Biochemist: The target is a DUF493 domain-containing protein from Desulfobulbales: MNLQDHRPHIVYPCIWSYKVIGEEADLLRQAILQACAPHPVKITVGRSSRGGRYHSLEATIEIGDEQTRLTIFERLKNHPAVKILL

The starting minibinder is: DNMTKLQKIAYKYLDKALALKASGPSKKTMIKVNKMIISTIENLEFGNFDFPPEDEKFGAELLEDKVKEVDALAASQ

Backbone model:
């Protein structure tokens, strides 16, 4: 499957969500705040893995353009506290 | 050239989202499904599905939640 053939157009502004997974919930929260600054972000707690090793947080934010959406994605992906970005 | 377990679930999710989009859903559902499609494409392109073996089960559970979300959205049409 050629993924680019299926890429839809997104109308901005829009509400976007990022799901971040890592071992330290407080550091994950900091990662979200840093990546999204100066934009306001809503953070909700998702489920943890069995045994509590991984935590999941969801960052919900209004995004004004595609460049901002991809910049936040890259900041989250590169943050050391973020093990997985979905 | 083998796909990982998580990549297989991500493609299942993507296929379901594309099928829902093709079905001509409501405008509200179309907005949601387009976000699901782009998010999944970008995660596949950035290689975000390579978990250590000990963590693969949790990753699969999170992705199966996304599959359930698109199934529920399709059922609501």
């Amino acid at each position: 499957m050629n993924l680019q053939d299926h890429r839809p157009h997104i109308v901005y502004p829009c509400i976007w969500s990022y799901k971040v997974i890592g071992e330290e919930a407080d550091l994950l929260r900091q990662a979200i705040l840093q990546a999204c600054a100066p934009h306001p972000v809503k953070i909700t707690v998702g489920r943890s893995s069995r045994g509590g090793r991984y935590h999941s947080l969801e960052a919900t934010i209004e995004i004004g353009d595609e460049q901002t959406r991809l910049t936040i994605f890259e900041r989250l992906k590169n943050h050391p506290a973020v093990k997985i970005l979905l | 050239d083998n796909m990982t377990k998580l990549q297989k679930i991500a493609y299942k999710y993507l296929d379901k989202a594309l099928a829902l989009k093709a079905s001509g859903p409501s405008k509200k559902t179309m907005i949601k499904v387009n976000k699901m499609i782009i998010s999944t494409i970008e995660n596949l392109e950035f290689g975000n599905f390579d978990f250590p073996p000990e963590d693969e089960k949790f990753g699969a559970e999170l992705l199966e939640d996304k599959v359930k979300e698109v199934d529920a959205l399709a059922a609501s049409q």

Structural biologist: Every structure and binding outcome we discuss is computed rather than measured.

Biochemist: In the binder's second helix, Phe46 touches target Phe73 and makes a backbone hydrogen bond to Lys77. Does Phe46 to Leu push affinity up or down?

Structural biologist: Neither direction, the predictions suggest. Leucine loses the hydrogen bond but still meets Phe73, so a ring seems dispensable. The starting design remains our baseline.

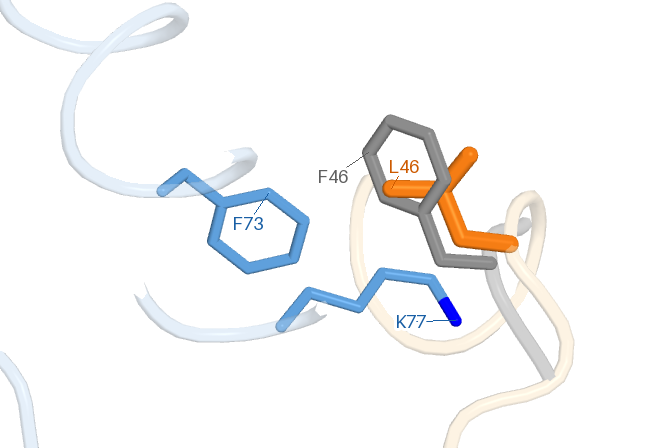
Phe46 to Leu beside target Phe73 and Lys77, with the old side chain gray, the new one orange and target residues blue. In every panel, a dashed line is a polar contact in that particular model; only those that persist from model to model count as bonds in the text.

Biochemist: Binder Gln7 has no stable target contact, while Phe58, in the third helix, lies against target Ile21, Arg47, Ser48, Ser49 and Tyr54. With Gln7 to Glu and Phe58 to Glu, does the binder hold on any differently?

Structural biologist: Not really; predicted binding is similar. Glu7 makes no lasting contact either. Glu58 leaves Ile21 but hydrogen-bonds to target Ser49 and the Gly51 backbone, perhaps replacing lost packing with polar contacts.

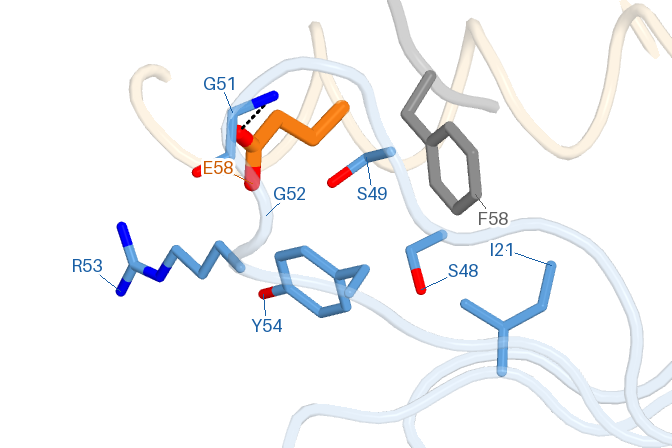
Phe58 to Glu near target Ile21, Ser49, Gly51 and Tyr54.

Biochemist: Back beside target Phe73 and Lys77, is Phe46 to Tyr likely to reinforce the interaction?

Structural biologist: No, the prediction leaves it as is. Tyrosine keeps both contacts and adds packing against Lys77, but its hydroxyl apparently offers little.

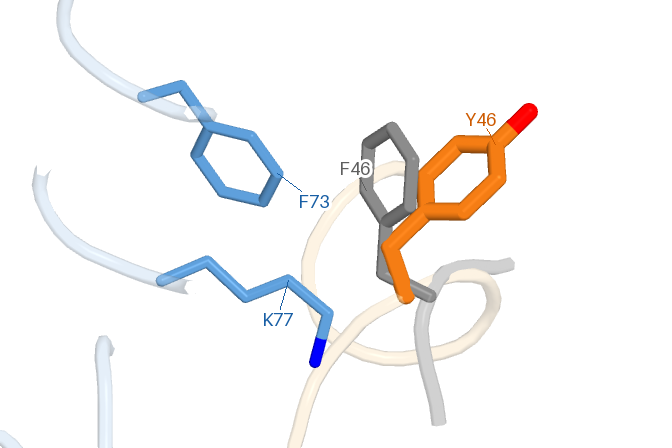
Phe46 to Tyr beside target Phe73 and Lys77.

Biochemist: Ile37, in the binder's second helix, rests on target Pro8. True or false: the Ile37 to Phe variant would outperform the baseline.

Structural biologist: False, it is predicted to underperform. The ring reaches target His6 as well as Pro8, but binder Ile41 loses His6 and binder Leu44 loses target Leu3. The added bulk may disturb its neighbors' packing.

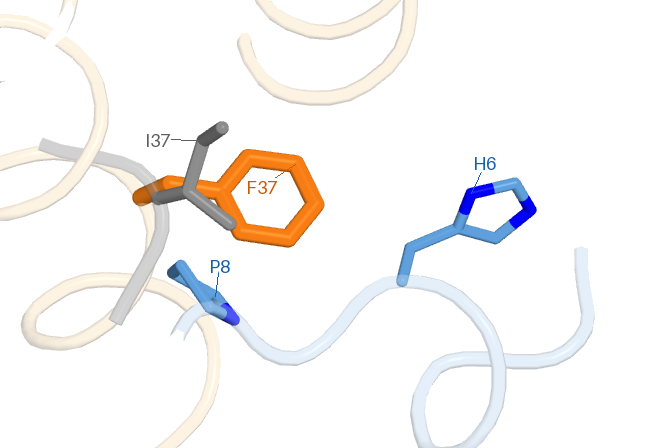
Ile37 to Phe against target His6 and Pro8.

Biochemist: Is Phe58 to Tyr likely to hurt, given that ring's packing around target Ile21 and Tyr54?

Structural biologist: No, the modelled interaction stays about the same. Tyrosine preserves most of the packing and hydrogen-bonds to the backbone of target Arg47. That bond may only repay the cost of taking the hydroxyl out of water.

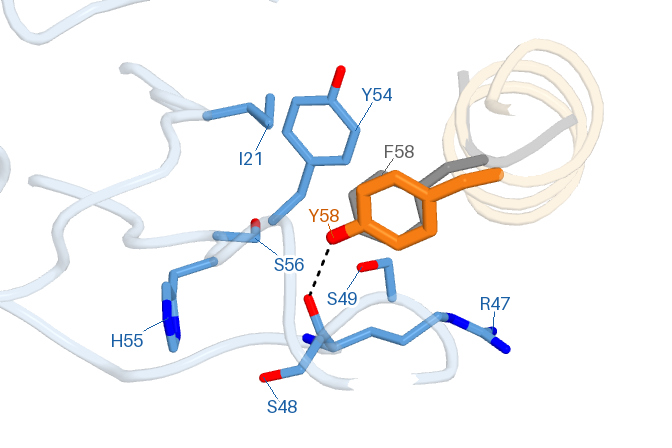
Phe58 to Tyr among target Ile21, Arg47, Ser49 and Tyr54.

Biochemist: In the second helix, binder Lys35 touches target Trp16 and hydrogen-bonds to the Ile15 backbone, while binder Glu42 forms salt bridges with target Arg7 and Arg69. Would Lys35 to Glu with Glu42 to His be a step backward?

Structural biologist: Yes, predicted binding worsens. Glu35 keeps Trp16 and bonds to the backbone of target Ser17 instead. His42 touches target Phe73 but forms neither salt bridge. Losing those is a plausible cause, though either edit could be responsible.

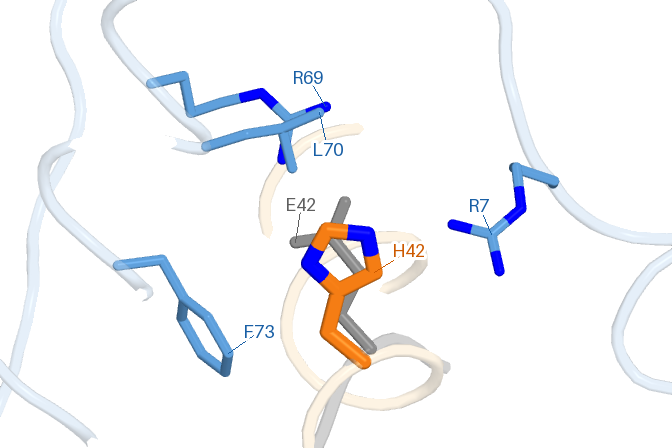
Glu42 to His near target Arg7, Arg69 and Phe73.

Biochemist: Next along that helix, binder Asn43 sits against target Leu86. Does Asn43 to Leu move affinity up or down?

Structural biologist: Up, and by a large predicted margin. Leucine touches the same Leu86, so the likely gain is chemical fit: a hydrophobic partner replaces a polar amide that is costly to bury. This variant becomes the baseline.

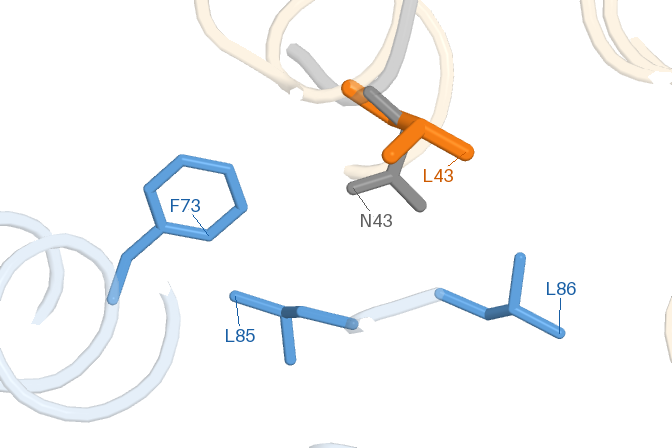
Asn43 to Leu beside target Phe73, Leu85 and Leu86.

Biochemist: Gly59, in the binder's third helix, only grazes target Ile21, Ile84 and Leu86. Does Gly59 to Leu change the binder's hold?

Structural biologist: Yes, it is predicted to loosen. Leucine reaches Ile21 and Ile84, but binder Glu45 loses target Leu3, and binder Phe46 loses its bond to target Lys77. Accommodating the side chain may shift the binder. The baseline keeps glycine.

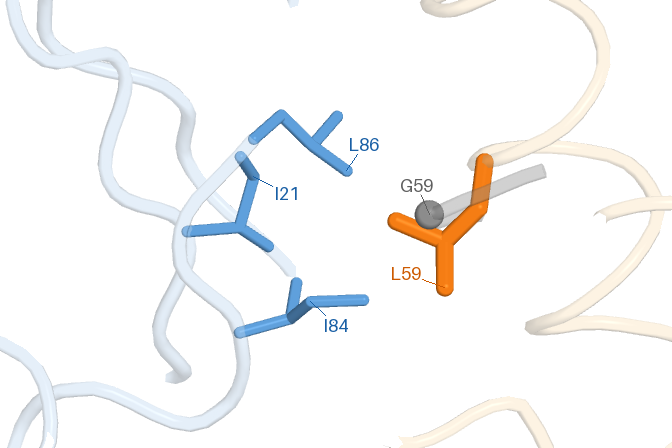
Gly59 to Leu near target Ile21, Ile84 and Leu86.

Biochemist: In the baseline's second helix, Glu45 leans on target Leu3. Is Glu45 to Asp likely to strengthen the interaction?

Structural biologist: No, it is expected to stay as is. The shorter acid hydrogen-bonds to target Gln4 instead, apparently an even trade.

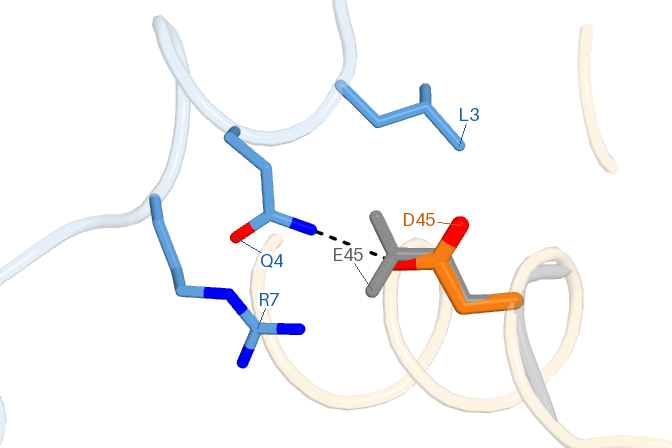
Glu45 to Asp near target Leu3, Gln4 and Arg7.

Biochemist: Binder Glu42 pairs with target Arg7 and Arg69, but also lies near the target's negatively charged Glu66. True or false: Glu42 to Ser would beat the baseline.

Structural biologist: False, the two tie in the predictions. Serine gives up the salt bridges but hydrogen-bonds to Arg69 and avoids repelling Glu66, effects that may cancel.

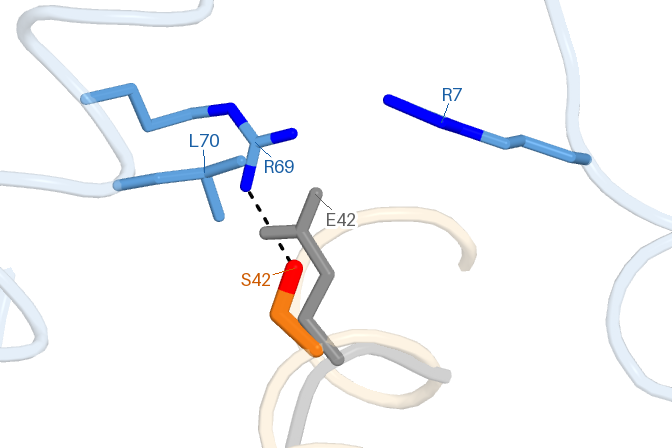
Glu42 to Ser near target Arg7, Arg69 and Leu70.

Biochemist: Binder Ser39, in the second helix, brushes target Trp16, and binder Lys66, in the third, brushes target Leu86. Is Ser39 to Phe with Lys66 to Leu likely to hurt?

Structural biologist: Yes, predicted binding is far worse. Phe39 settles against Leu86, and Leu66 has no stable target contact. The ring might crowd the patch that binder Leu43 uses, but the contacts don't explain so large a drop or show which edit causes it.

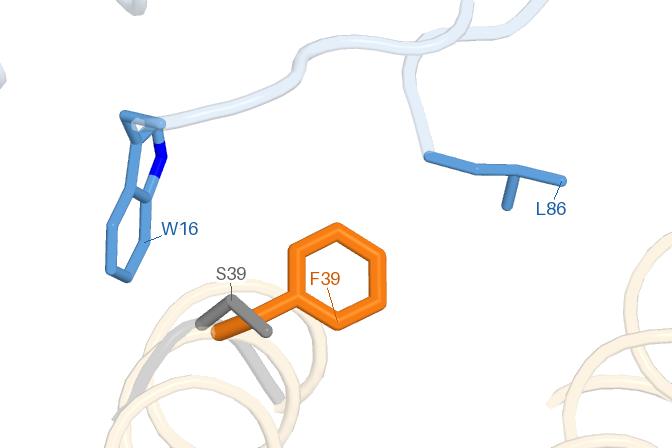
Ser39 to Phe near target Trp16 and Leu86.

Biochemist: Returning to the binder's partner for target Arg7 and Arg69, would Glu42 to Phe be a step backward?

Structural biologist: Yes, modelled binding worsens. The ring lies against target Leu70 and Phe73 but engages neither arginine. Since serine is tolerated, I infer that a polar contact with Arg69 matters more than extra hydrophobic packing.

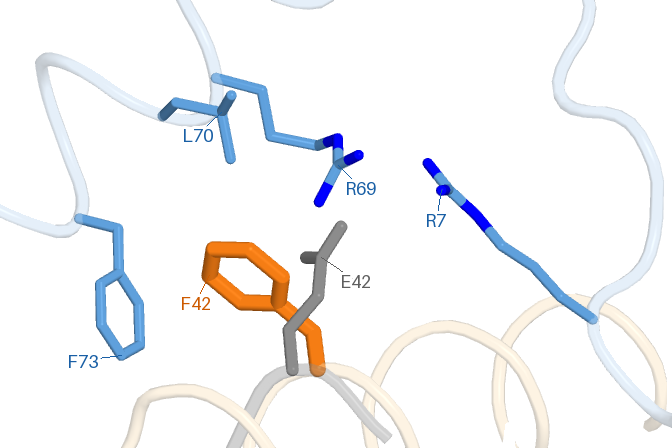
Glu42 to Phe among target Arg7, Arg69, Leu70 and Phe73.

Biochemist: The baseline's Phe58 contacts target Ile21, Ser48, Ser49 and Tyr54. Which way does Phe58 to Ser push affinity?

Structural biologist: Down, and sharply, in the predictions. Only the Tyr54 contact survives. Serine is probably too short either to fill the ring's space or to reach the loop's hydrogen-bonding groups as glutamate does.

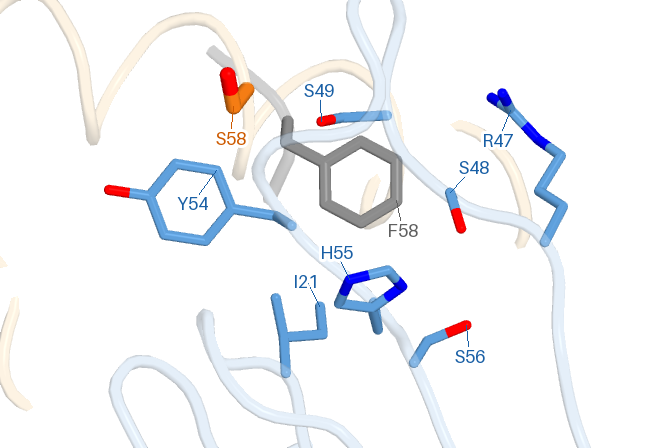
Phe58 to Ser near target Ile21, Ser48, Ser49 and Tyr54.

Biochemist: Take that same ring and its neighbor Gly59, which skims target Ile21, Ile84 and Leu86. With Phe58 to Glu and Gly59 to Leu together, does the binder hold on differently?

Structural biologist: Yes, it is predicted to hold on better. Glu58 hydrogen-bonds to target Ser49 and the backbones of Gly52 and Arg53, while Leu59 rests on target Tyr54. Leucine alone does worse, and glutamate only ties in the earlier pairing, so the edits may depend on each other. Perhaps removing the ring lets leucine sit differently. Both join Leu43 in the baseline.

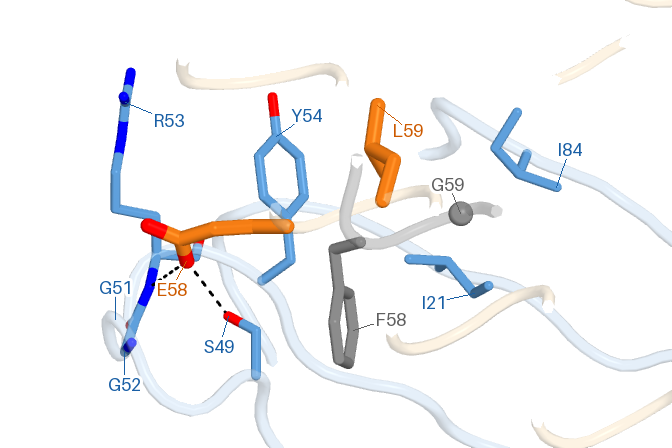
Phe58 to Glu and Gly59 to Leu beside target Ser49, Gly52, Arg53 and Tyr54.

Biochemist: In this baseline's third helix, Leu62 touches target Ile21, Arg47, Ser48, Ser49, Tyr54 and His55. Is Leu62 to Ala likely to reinforce the interaction?

Structural biologist: No, it is predicted to undermine it. Alanine reaches only Ile21, probably leaving a hollow where leucine sits. Leu62 stays.

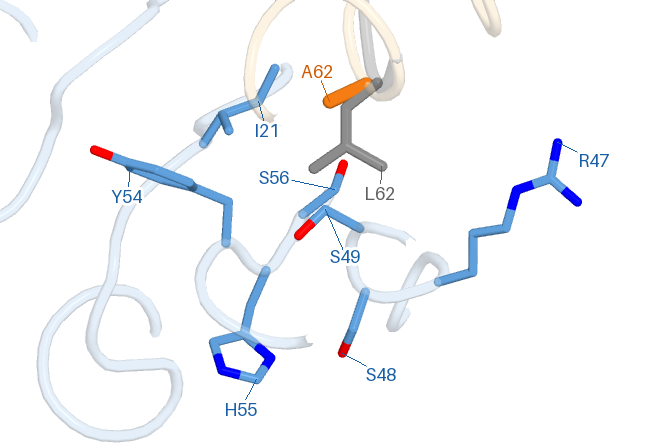
Leu62 to Ala among target Ile21, Arg47, Tyr54 and His55.

Biochemist: Binder Glu42 now touches target Phe73 as well as both arginines, and binder Leu59 touches target Tyr54. Would Glu42 to Asn with Leu59 to Phe set the binder back?

Structural biologist: Yes, computed binding worsens. Asn42 keeps Phe73 and hydrogen-bonds to Arg7, but loses Arg69. Phe59 adds contacts with target Ile21, Lys83 and Ile84. Either the lost arginine contact or the added bulk could be responsible, and neither edit is kept.

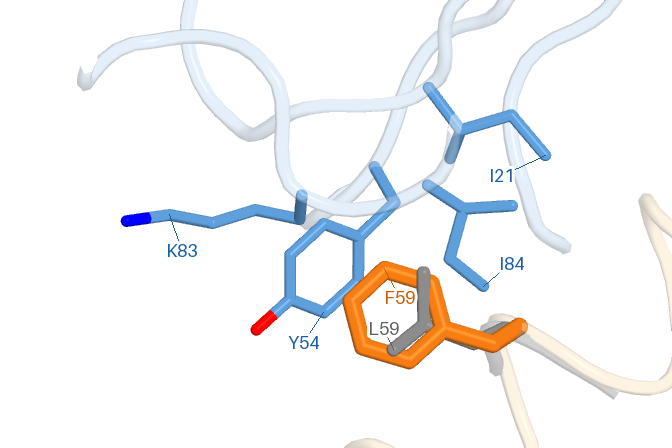
Leu59 to Phe among target Ile21, Tyr54, Lys83 and Ile84.

Biochemist: Which design comes out best overall?

Structural biologist: The one carrying Asn43 to Leu, Phe58 to Glu and Gly59 to Leu. It is predicted to bind far better than the starting design, with a confidently modelled interface. Its sequence is: DNMTKLQKIAYKYLDKALALKASGPSKKTMIKVNKMIISTIELLEFGNFDFPPEDEKELAELLEDKVKEVDALAASQ

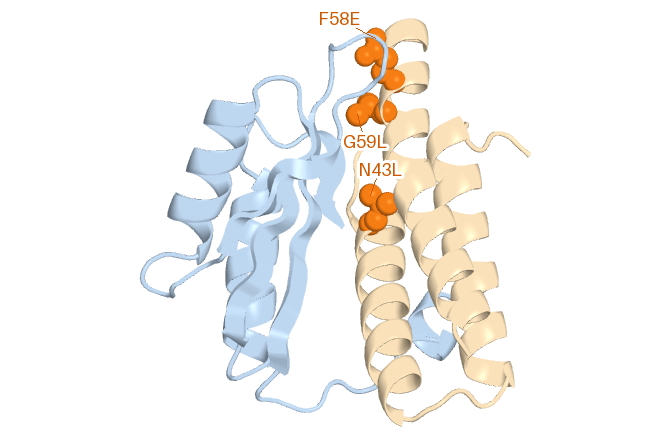
The final complex, with the target pale blue, the binder pale orange and the side chains that differ from the start as orange spheres.

Biochemist: So what does this target want from a binder?

Structural biologist: The predictions favor an interface carried mainly by the second and third helices. On the second, the clearest gain is hydrophobic leucine at 43, against target Leu86. Position 42 favors a polar side chain that engages target Arg69, either glutamate or serine, while 46 accepts phenylalanine, tyrosine or leucine against target Phe73. Binder Ile37, Ile38 and Ile41 cover the target's N-terminal stretch, though only 37 is varied here.

On the third helix, the predictions favor leucine at 62, against target Ile21 and Tyr54. Position 58 suits either an aromatic ring or a glutamate that bonds to the target loop around Ser49, with glutamate plus Leu59 doing best.

They argue against phenylalanine at 37 or 42, shrinking 58 or 62 to a small residue, placing Leu59 beside Phe58, and combining Phe39 with Leu66. Extra contacts alone are a poor guide: a side chain seems to need both chemistry that matches the target and room among its own neighbors.